The target is a bacterial HEPN domain-containing protein, or possibly one domain of it. Its site pairs a glutamate-bearing loop with a helix that exposes methionine and leucine side chains.

Target sequence: MKSSDYDDAVSRAYYAVFHAAQALLLTEGERAETHKGIVMLFGLLFVKTGKFSKNIGKYLANLKDDRESGDYEVFSYIDKETAEAAISEAKQFLKEAKLYLEGLGVTF

The binder is a nanobody, and it starts as: QVQLQESGGGLVQAGGSLRLSCAASGNTFGRYAMGWYRQAPGKEREFVAAIFGRVRTVYADSVKGRFTISRDNAKNTVYLQMNSLKPEDTAVYYCASIADGYWGQGTQVTVSS

Predicted structure:
Amino acid sequence: MKSSDYDDAVSRAYYAVFHAAQALLLTEGERAETHKGIVMLFGLLFVKTGKFSKNIGKYLANLKDDRESGDYEVFSYIDKETAEAAISEAKQFLKEAKLYLEGLGVTF
Amino acid sequence: QVQLQESGGGLVQAGGSLRLSCAASGNTFGRYAMGWYRQAPGKEREFVAAIFGRVRTVYADSVKGRFTISRDNAKNTVYLQMNSLKPEDTAVYYCASIADGYWGQGTQVTVSS
Repeated sequence: MKSSDYDDAVSRAYYAVFHAAQALLLTEGERAETHKGIVMLFGLLFVKTGKFSKNIGKYLANLKDDRESGDYEVFSYIDKETAEAAISEAKQFLKEAKLYLEGLGVTF
Repeated sequence: QVQLQESGGGLVQAGGSLRLSCAASGNTFGRYAMGWYRQAPGKEREFVAAIFGRVRTVYADSVKGRFTISRDNAKNTVYLQMNSLKPEDTAVYYCASIADGYWGQGTQVTVSS
């Protein structure tokens, strides 16, 4: 697989996760203005409160860091192991976000 | 773009009190989560307190019952009232616009034993 294919996959995973995270913040009446804000608010409202595990919070932070690495142009290549870990963590985050939102009666 | 200016830091004896202020400018202050973080020498910055909307607050366990966060939306200002201060509260205190991920420059608080 070409390096640009890994970049595309990580970018799609990133967008999906951060859209889901913003939806979660809205259930608490909050909205972030930046992705750094999303990570900070999620930690305070969902991890510190025990609604989500520390691991799920770490996946969100890791995914933000991975995107920033790809955004700096010097690292336009993302290796297979890094891309696969990012996608796996994104899938786990999205699964837990979906279950949480369904538990509140939020339809997709 | 939001700008944050902390004030009110200083030297205080253990058991004393201090009130920090954070003036915000440049955006819609009253809807954003605001907070305080602190960093002691050689340690990572840690969460202290946050205020969401008008009245919803969250505190680090180490400061519950001693510190109170509040805001005055008419003045675009967030406050941290710190009572019963301990030497371990010594740190640079940073105001944060949490929704934006922005930090102020920090104000030093030193608690002597």

All structures and binding effects here are computed, and none is measured. Numbering runs sequentially along each chain, without an antibody scheme. Each design is made from the best one so far, called the parent.

The first design makes the changes Y32W and F52N. Tyr32, in CDR1, hydrogen-bonds to target Glu33, while Phe52, in CDR2, lies against target Glu30, Leu41, Leu44 and Leu45. The pair is predicted to reduce affinity relative to the parent. No reliable bound arrangement emerges. A small polar asparagine may suit the leucines poorly, though the bulkier tryptophan could also be responsible.

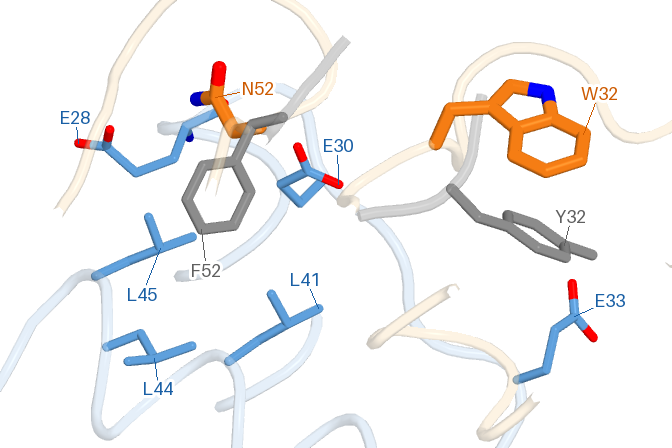
Y32W and F52N with target Glu30, Glu33, Leu41, Leu44 and Leu45, showing old side chains in gray, new ones in orange and target residues in blue. Throughout, dashed lines are the polar contacts of just the one model drawn; a bond that most other predictions lack is treated as absent in the text.

Next come G53R and D100N. Gly53, in CDR2, grazes target Glu30; Asp100, in CDR3, rests on target Glu33 and bonds through its backbone to Thr34. The pair likely leaves modelled complex formation unaffected, and the parent stays. Arg53 adds hydrogen bonds to target Glu30 and the backbone of Gly29, while Asn100 repeats the aspartate's contacts. Added contacts need not improve a design.

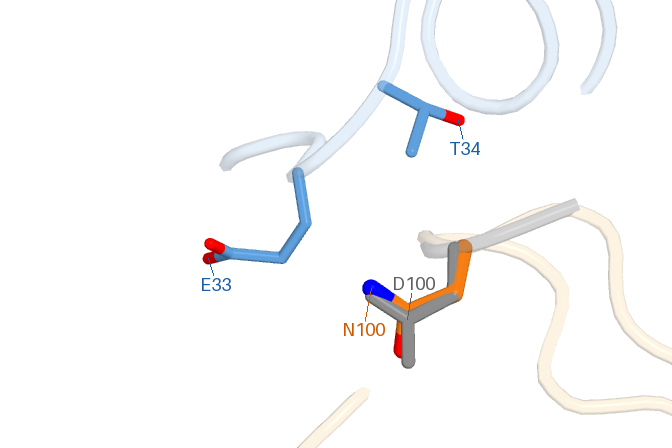
D100N beside target Glu33 and Thr34.

The binder is now changed by F52Y and D100I, altering the ring on the target's leucines and the acid beside its Glu33. Predicted binding is impaired, and the complex cannot be placed with confidence. A hydroxyl among leucines or a hydrocarbon beside a glutamate could each be costly.

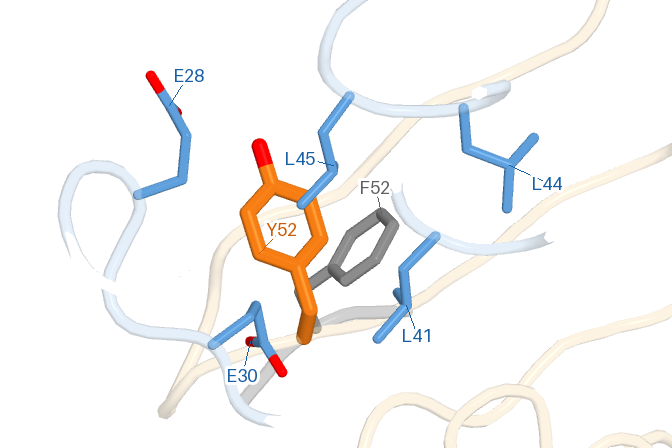
F52Y with target Glu30, Leu41, Leu44 and Leu45.

Consider R56F with G101Y. Arg56, in CDR2, forms a salt bridge with target Glu28 and hydrogen-bonds to its backbone. Gly101, in CDR3, brushes target Thr34, Lys36, Gly37 and Met40. Applied to the parent, the changes disfavor computed binding, leaving no dependable structure. Phenylalanine cannot replace the arginine's polar bonds, and tyrosine may be too large for the glycine's space.

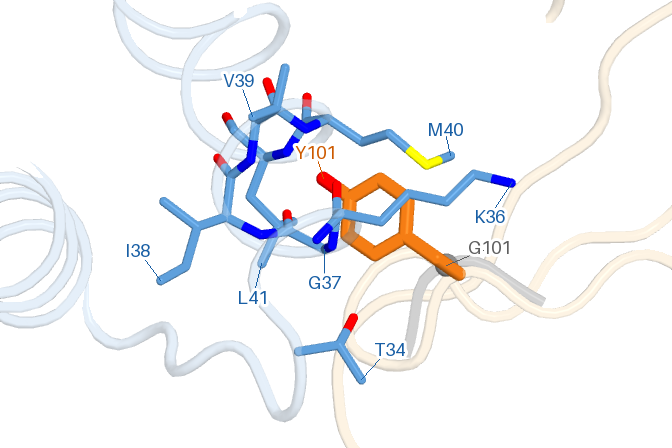
G101Y laid onto the parent's pose, near target Thr34, Lys36, Gly37 and Met40.

R31L and Y59M replace the binder's CDR1 Arg31, which lightly touches target Glu30, and CDR2 Tyr59, whose backbone bonds to target Lys48. This design is predicted to underperform the parent. Its placement is uncertain, and the modest contacts of the old residues do not explain the loss.

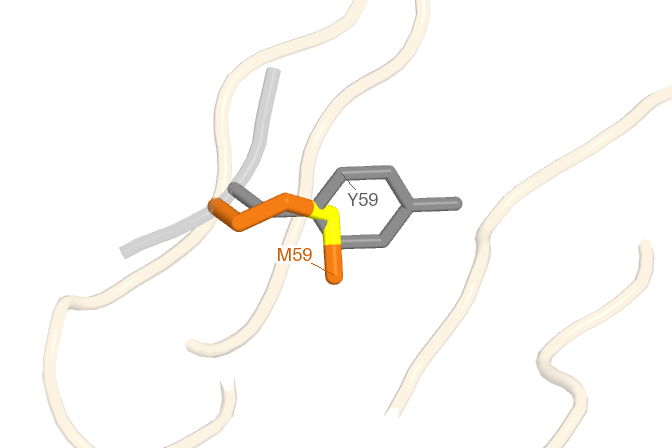
Y59M, with no target residue close enough to be drawn.

R56Y alone exchanges the partner of target Glu28 for a tyrosine. Compared with the parent, it is predicted to reduce affinity. No trustworthy pose results, suggesting that a neutral ring, even with a hydroxyl, cannot stand in for the charged group of arginine.

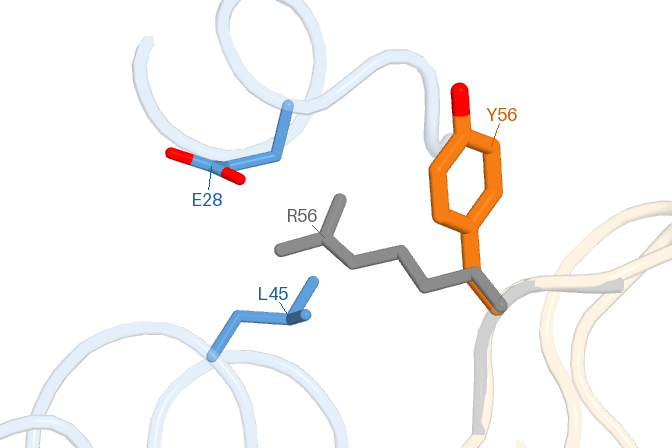
R56Y laid onto the parent's pose, near target Glu28 and Leu45.

A99T and D100N alter neighbors in CDR3. Ala99 shares a backbone-to-backbone hydrogen bond with target Glu33, and Asp100 sits against that same glutamate. Together they likely favor modelled complex formation, and this design becomes the parent. Thr99 keeps the backbone bond and adds packing against target Ala32 and Glu33. Asn100 hydrogen-bonds to Glu33 and retains its link to target Thr34. Plausibly, threonine fills a little space while the amide puts a donor where two acids met. D100N has already appeared in a neutral pair, but neither change is tested alone, so the credit stays joint.

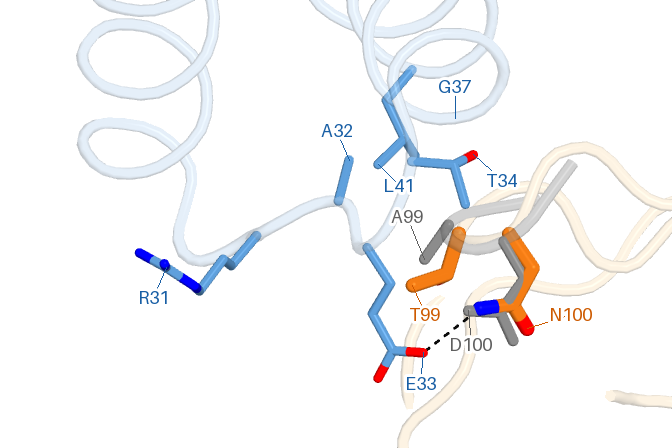
A99T and D100N with target Ala32, Glu33 and Thr34.

The new parent is changed by F52L, shrinking the side chain that covers target Glu30 and the leucines. There is no net effect on predicted binding, and the change is not kept. Leu52 only skims target Glu30, Leu41 and Leu45, so hydrophobic character may matter more here than the ring's full coverage.

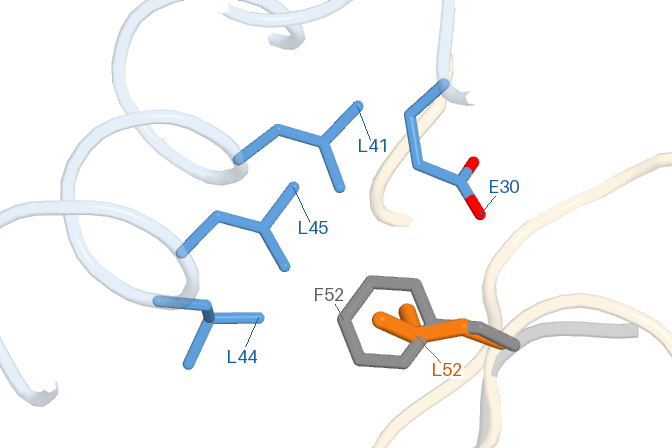
F52L with target Glu30, Leu41, Leu44 and Leu45.

R56Y returns, now alongside the revised CDR3, with the parent's Arg56 still holding target Glu28. It strongly disfavors computed binding, and again no convincing complex forms. The added CDR3 contacts apparently cannot make up for the lost bonds to Glu28.

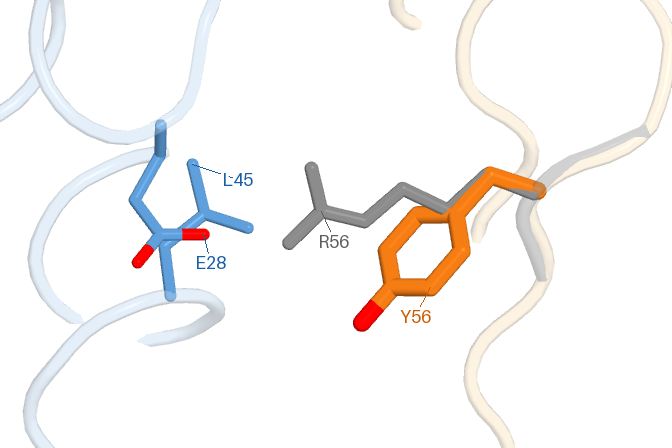
R56Y overlaid on the current parent's pose, beside target Glu28 and Leu45.

R31M and R56V remove two binder arginines. In this parent Arg31 makes a salt bridge with target Glu33, as Arg56 does with Glu28. The design is predicted to fall far below the parent, and its pose is unresolved. Losing positive charge opposite an acidic stretch is a likely cause, consistent with the other replacements of Arg56.

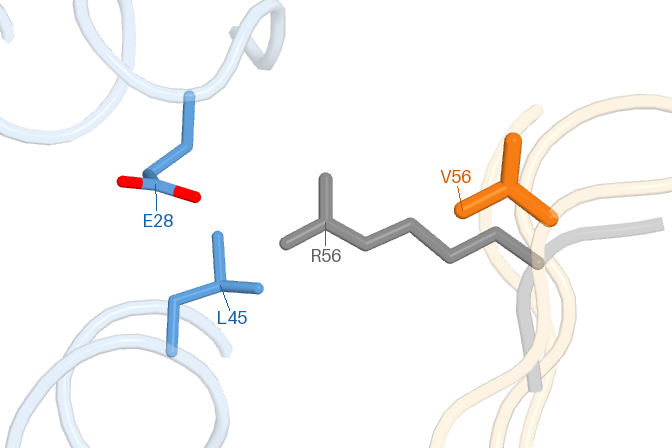
R56V near target Glu28 and Leu45.

Y32F removes the hydroxyl from a tyrosine that bonds to target Glu33, and G101A adds a methyl where glycine brushes the start of the target helix. The pair is predicted to reduce affinity. Phe32 has no stable contact, while Ala101 meets target Lys36 and binder Asp61 gains a salt bridge with target Lys48. Meanwhile Thr99 loses its packing on target Ala32, and Asn100 its bonds to Glu33 and Thr34. These small changes seem to shift CDR3 on the target loop, at a cost the new contacts do not repay.

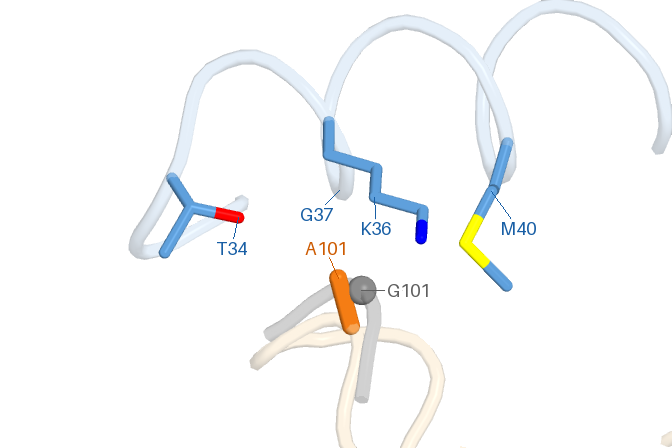
G101A with target Thr34, Lys36, Gly37 and Met40.

N100Q lengthens the residue that hydrogen-bonds to target Glu33 and, through its backbone, to Thr34. It likely leaves modelled complex formation unaffected, so Asn100 stays. Glutamine makes the same bonds, suggesting that the amide matters more than its exact reach.

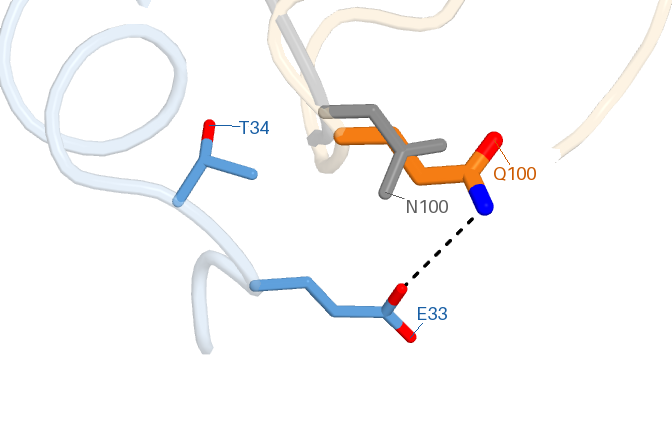
N100Q beside target Glu33 and Thr34.

The binder is next changed by Y59G and T99W. Tyr59 makes its backbone bond to target Lys48, and Thr99 fits against target Ala32 and Glu33. A large impairment of predicted binding follows, with no credible docking. Tryptophan may crowd the close backbone pairing at Glu33, or glycine may loosen the strand carrying position 59.

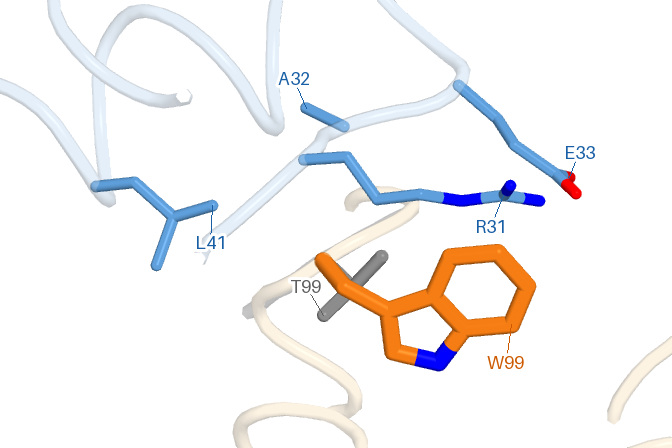
T99W with target Arg31, Ala32, Glu33 and Leu41.

A96F puts a ring at the base of CDR3, where alanine just reaches target Met40. Applied to the parent, it strongly disfavors computed binding. There is no reliable structure to inspect, but the ring may lack room, since binder Tyr37, Ile98 and Trp103 already gather around that methionine.

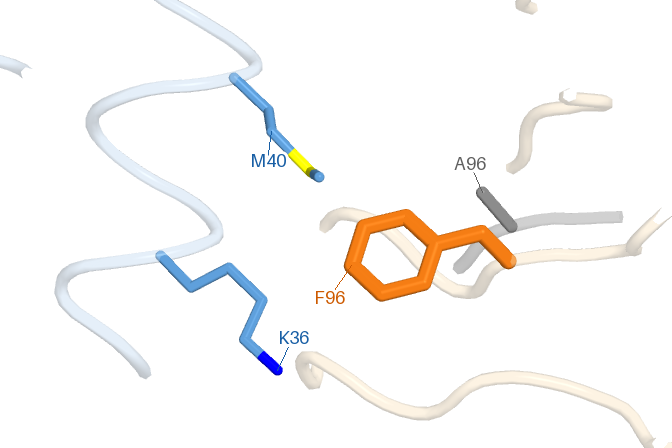
A96F near target Lys36 and Met40.

G53R and V58Q both lie in CDR2. Gly53 has no steady contact in this parent, and Val58 leans on target Lys48. The design is predicted to outperform the parent and takes its place. Arg53 lies against target Glu30 and bonds to it through its own backbone. Gln58 packs against target Leu44 and Lys48 and hydrogen-bonds to the Leu44 backbone, although binder Tyr32 loses its hold on Glu33. Glutamine may be satisfying an exposed carbonyl near the helix end, something valine cannot do, but its share of the gain is not isolated.

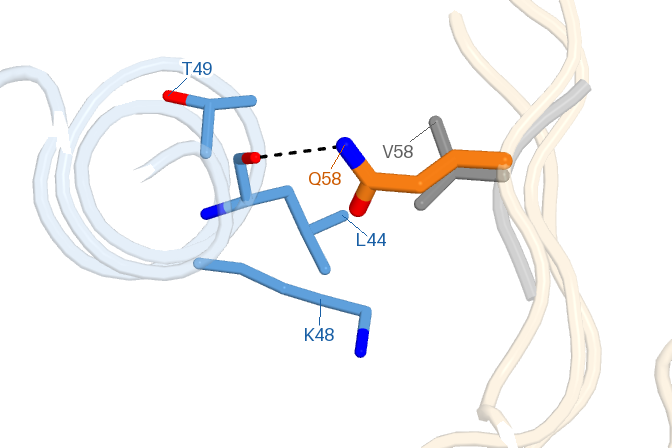
V58Q with target Leu44, Lys48 and Thr49.

I98L and G101N return to CDR3, where Ile98 sits on target Met40, Leu41 and Leu44, and Gly101 lightly touches the helix start. Compared with the parent, they are predicted to reduce affinity. Leu98 keeps the same partners and Asn101 meets target Lys36, but binder Phe52 loses contact with Leu44. Either the altered branching or the added bulk may disturb the fit along the helix.

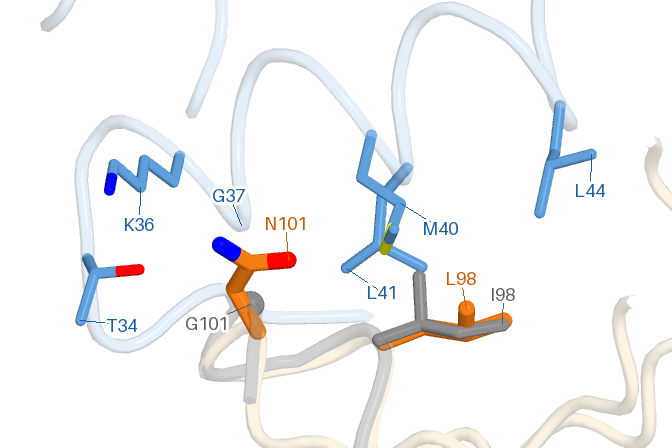
I98L and G101N with target Lys36, Met40, Leu41 and Leu44.

R54D reverses the charge of a CDR2 residue that has no lasting contact with the target. It likely favors modelled complex formation and is carried forward. Asp54 has no lasting contact either, so direct interactions do not explain the gain. One possibility is that it eases repulsion in a binder loop that also carries Arg53 and Arg56.

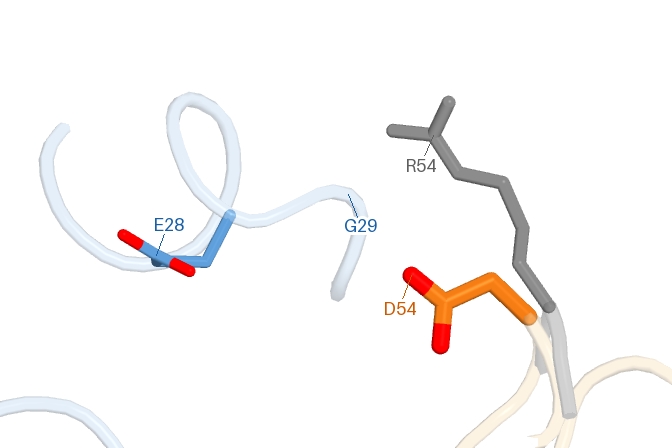
R54D near target Glu28 and Gly29.

This design is the best overall, combining G53R, R54D, V58Q, A99T and D100N. Its predicted binding is far better than that of the starting nanobody, though the modelled interface is only moderately certain.

Final sequence: QVQLQESGGGLVQAGGSLRLSCAASGNTFGRYAMGWYRQAPGKEREFVAAIFRDVRTQYADSVKGRFTISRDNAKNTVYLQMNSLKPEDTAVYYCASITNGYWGQGTQVTVSS

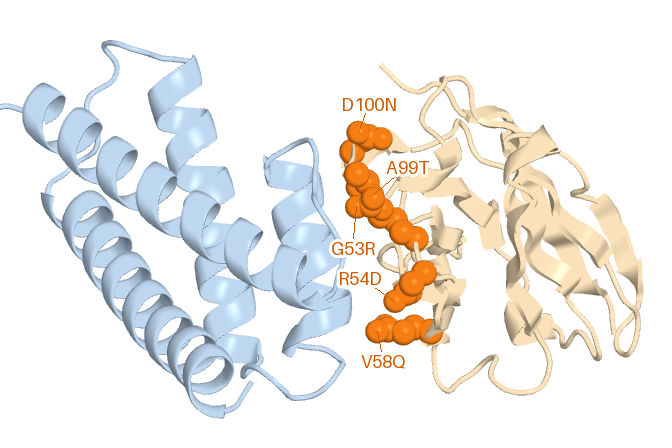
The whole final complex, with the target in pale blue, the binder in pale orange and side chains that differ from the start as orange spheres.

The predictions favor a binder that meets the target helix with hydrophobic side chains and the acidic stretch before it with polar ones. Framework Tyr37, Phe47 and Trp103 join Phe52 and Ile98 in covering the target's methionine and leucines, and leucine is tolerated at binder position 52. Against the acidic stretch, the favored binder residues are arginine at 56 for target Glu28, and a compact threonine at 99 with an amide at 100 for target Glu33. Arg53 and Gln58 help as a pair, and aspartate is preferred to arginine at 54.

The predictions argue against replacing Arg56 or putting a large ring at 96. With less certainty, because these changes come in pairs, they also discourage polar groups at 52, tryptophan at 99, replacing Tyr59, and giving Gly101 a side chain.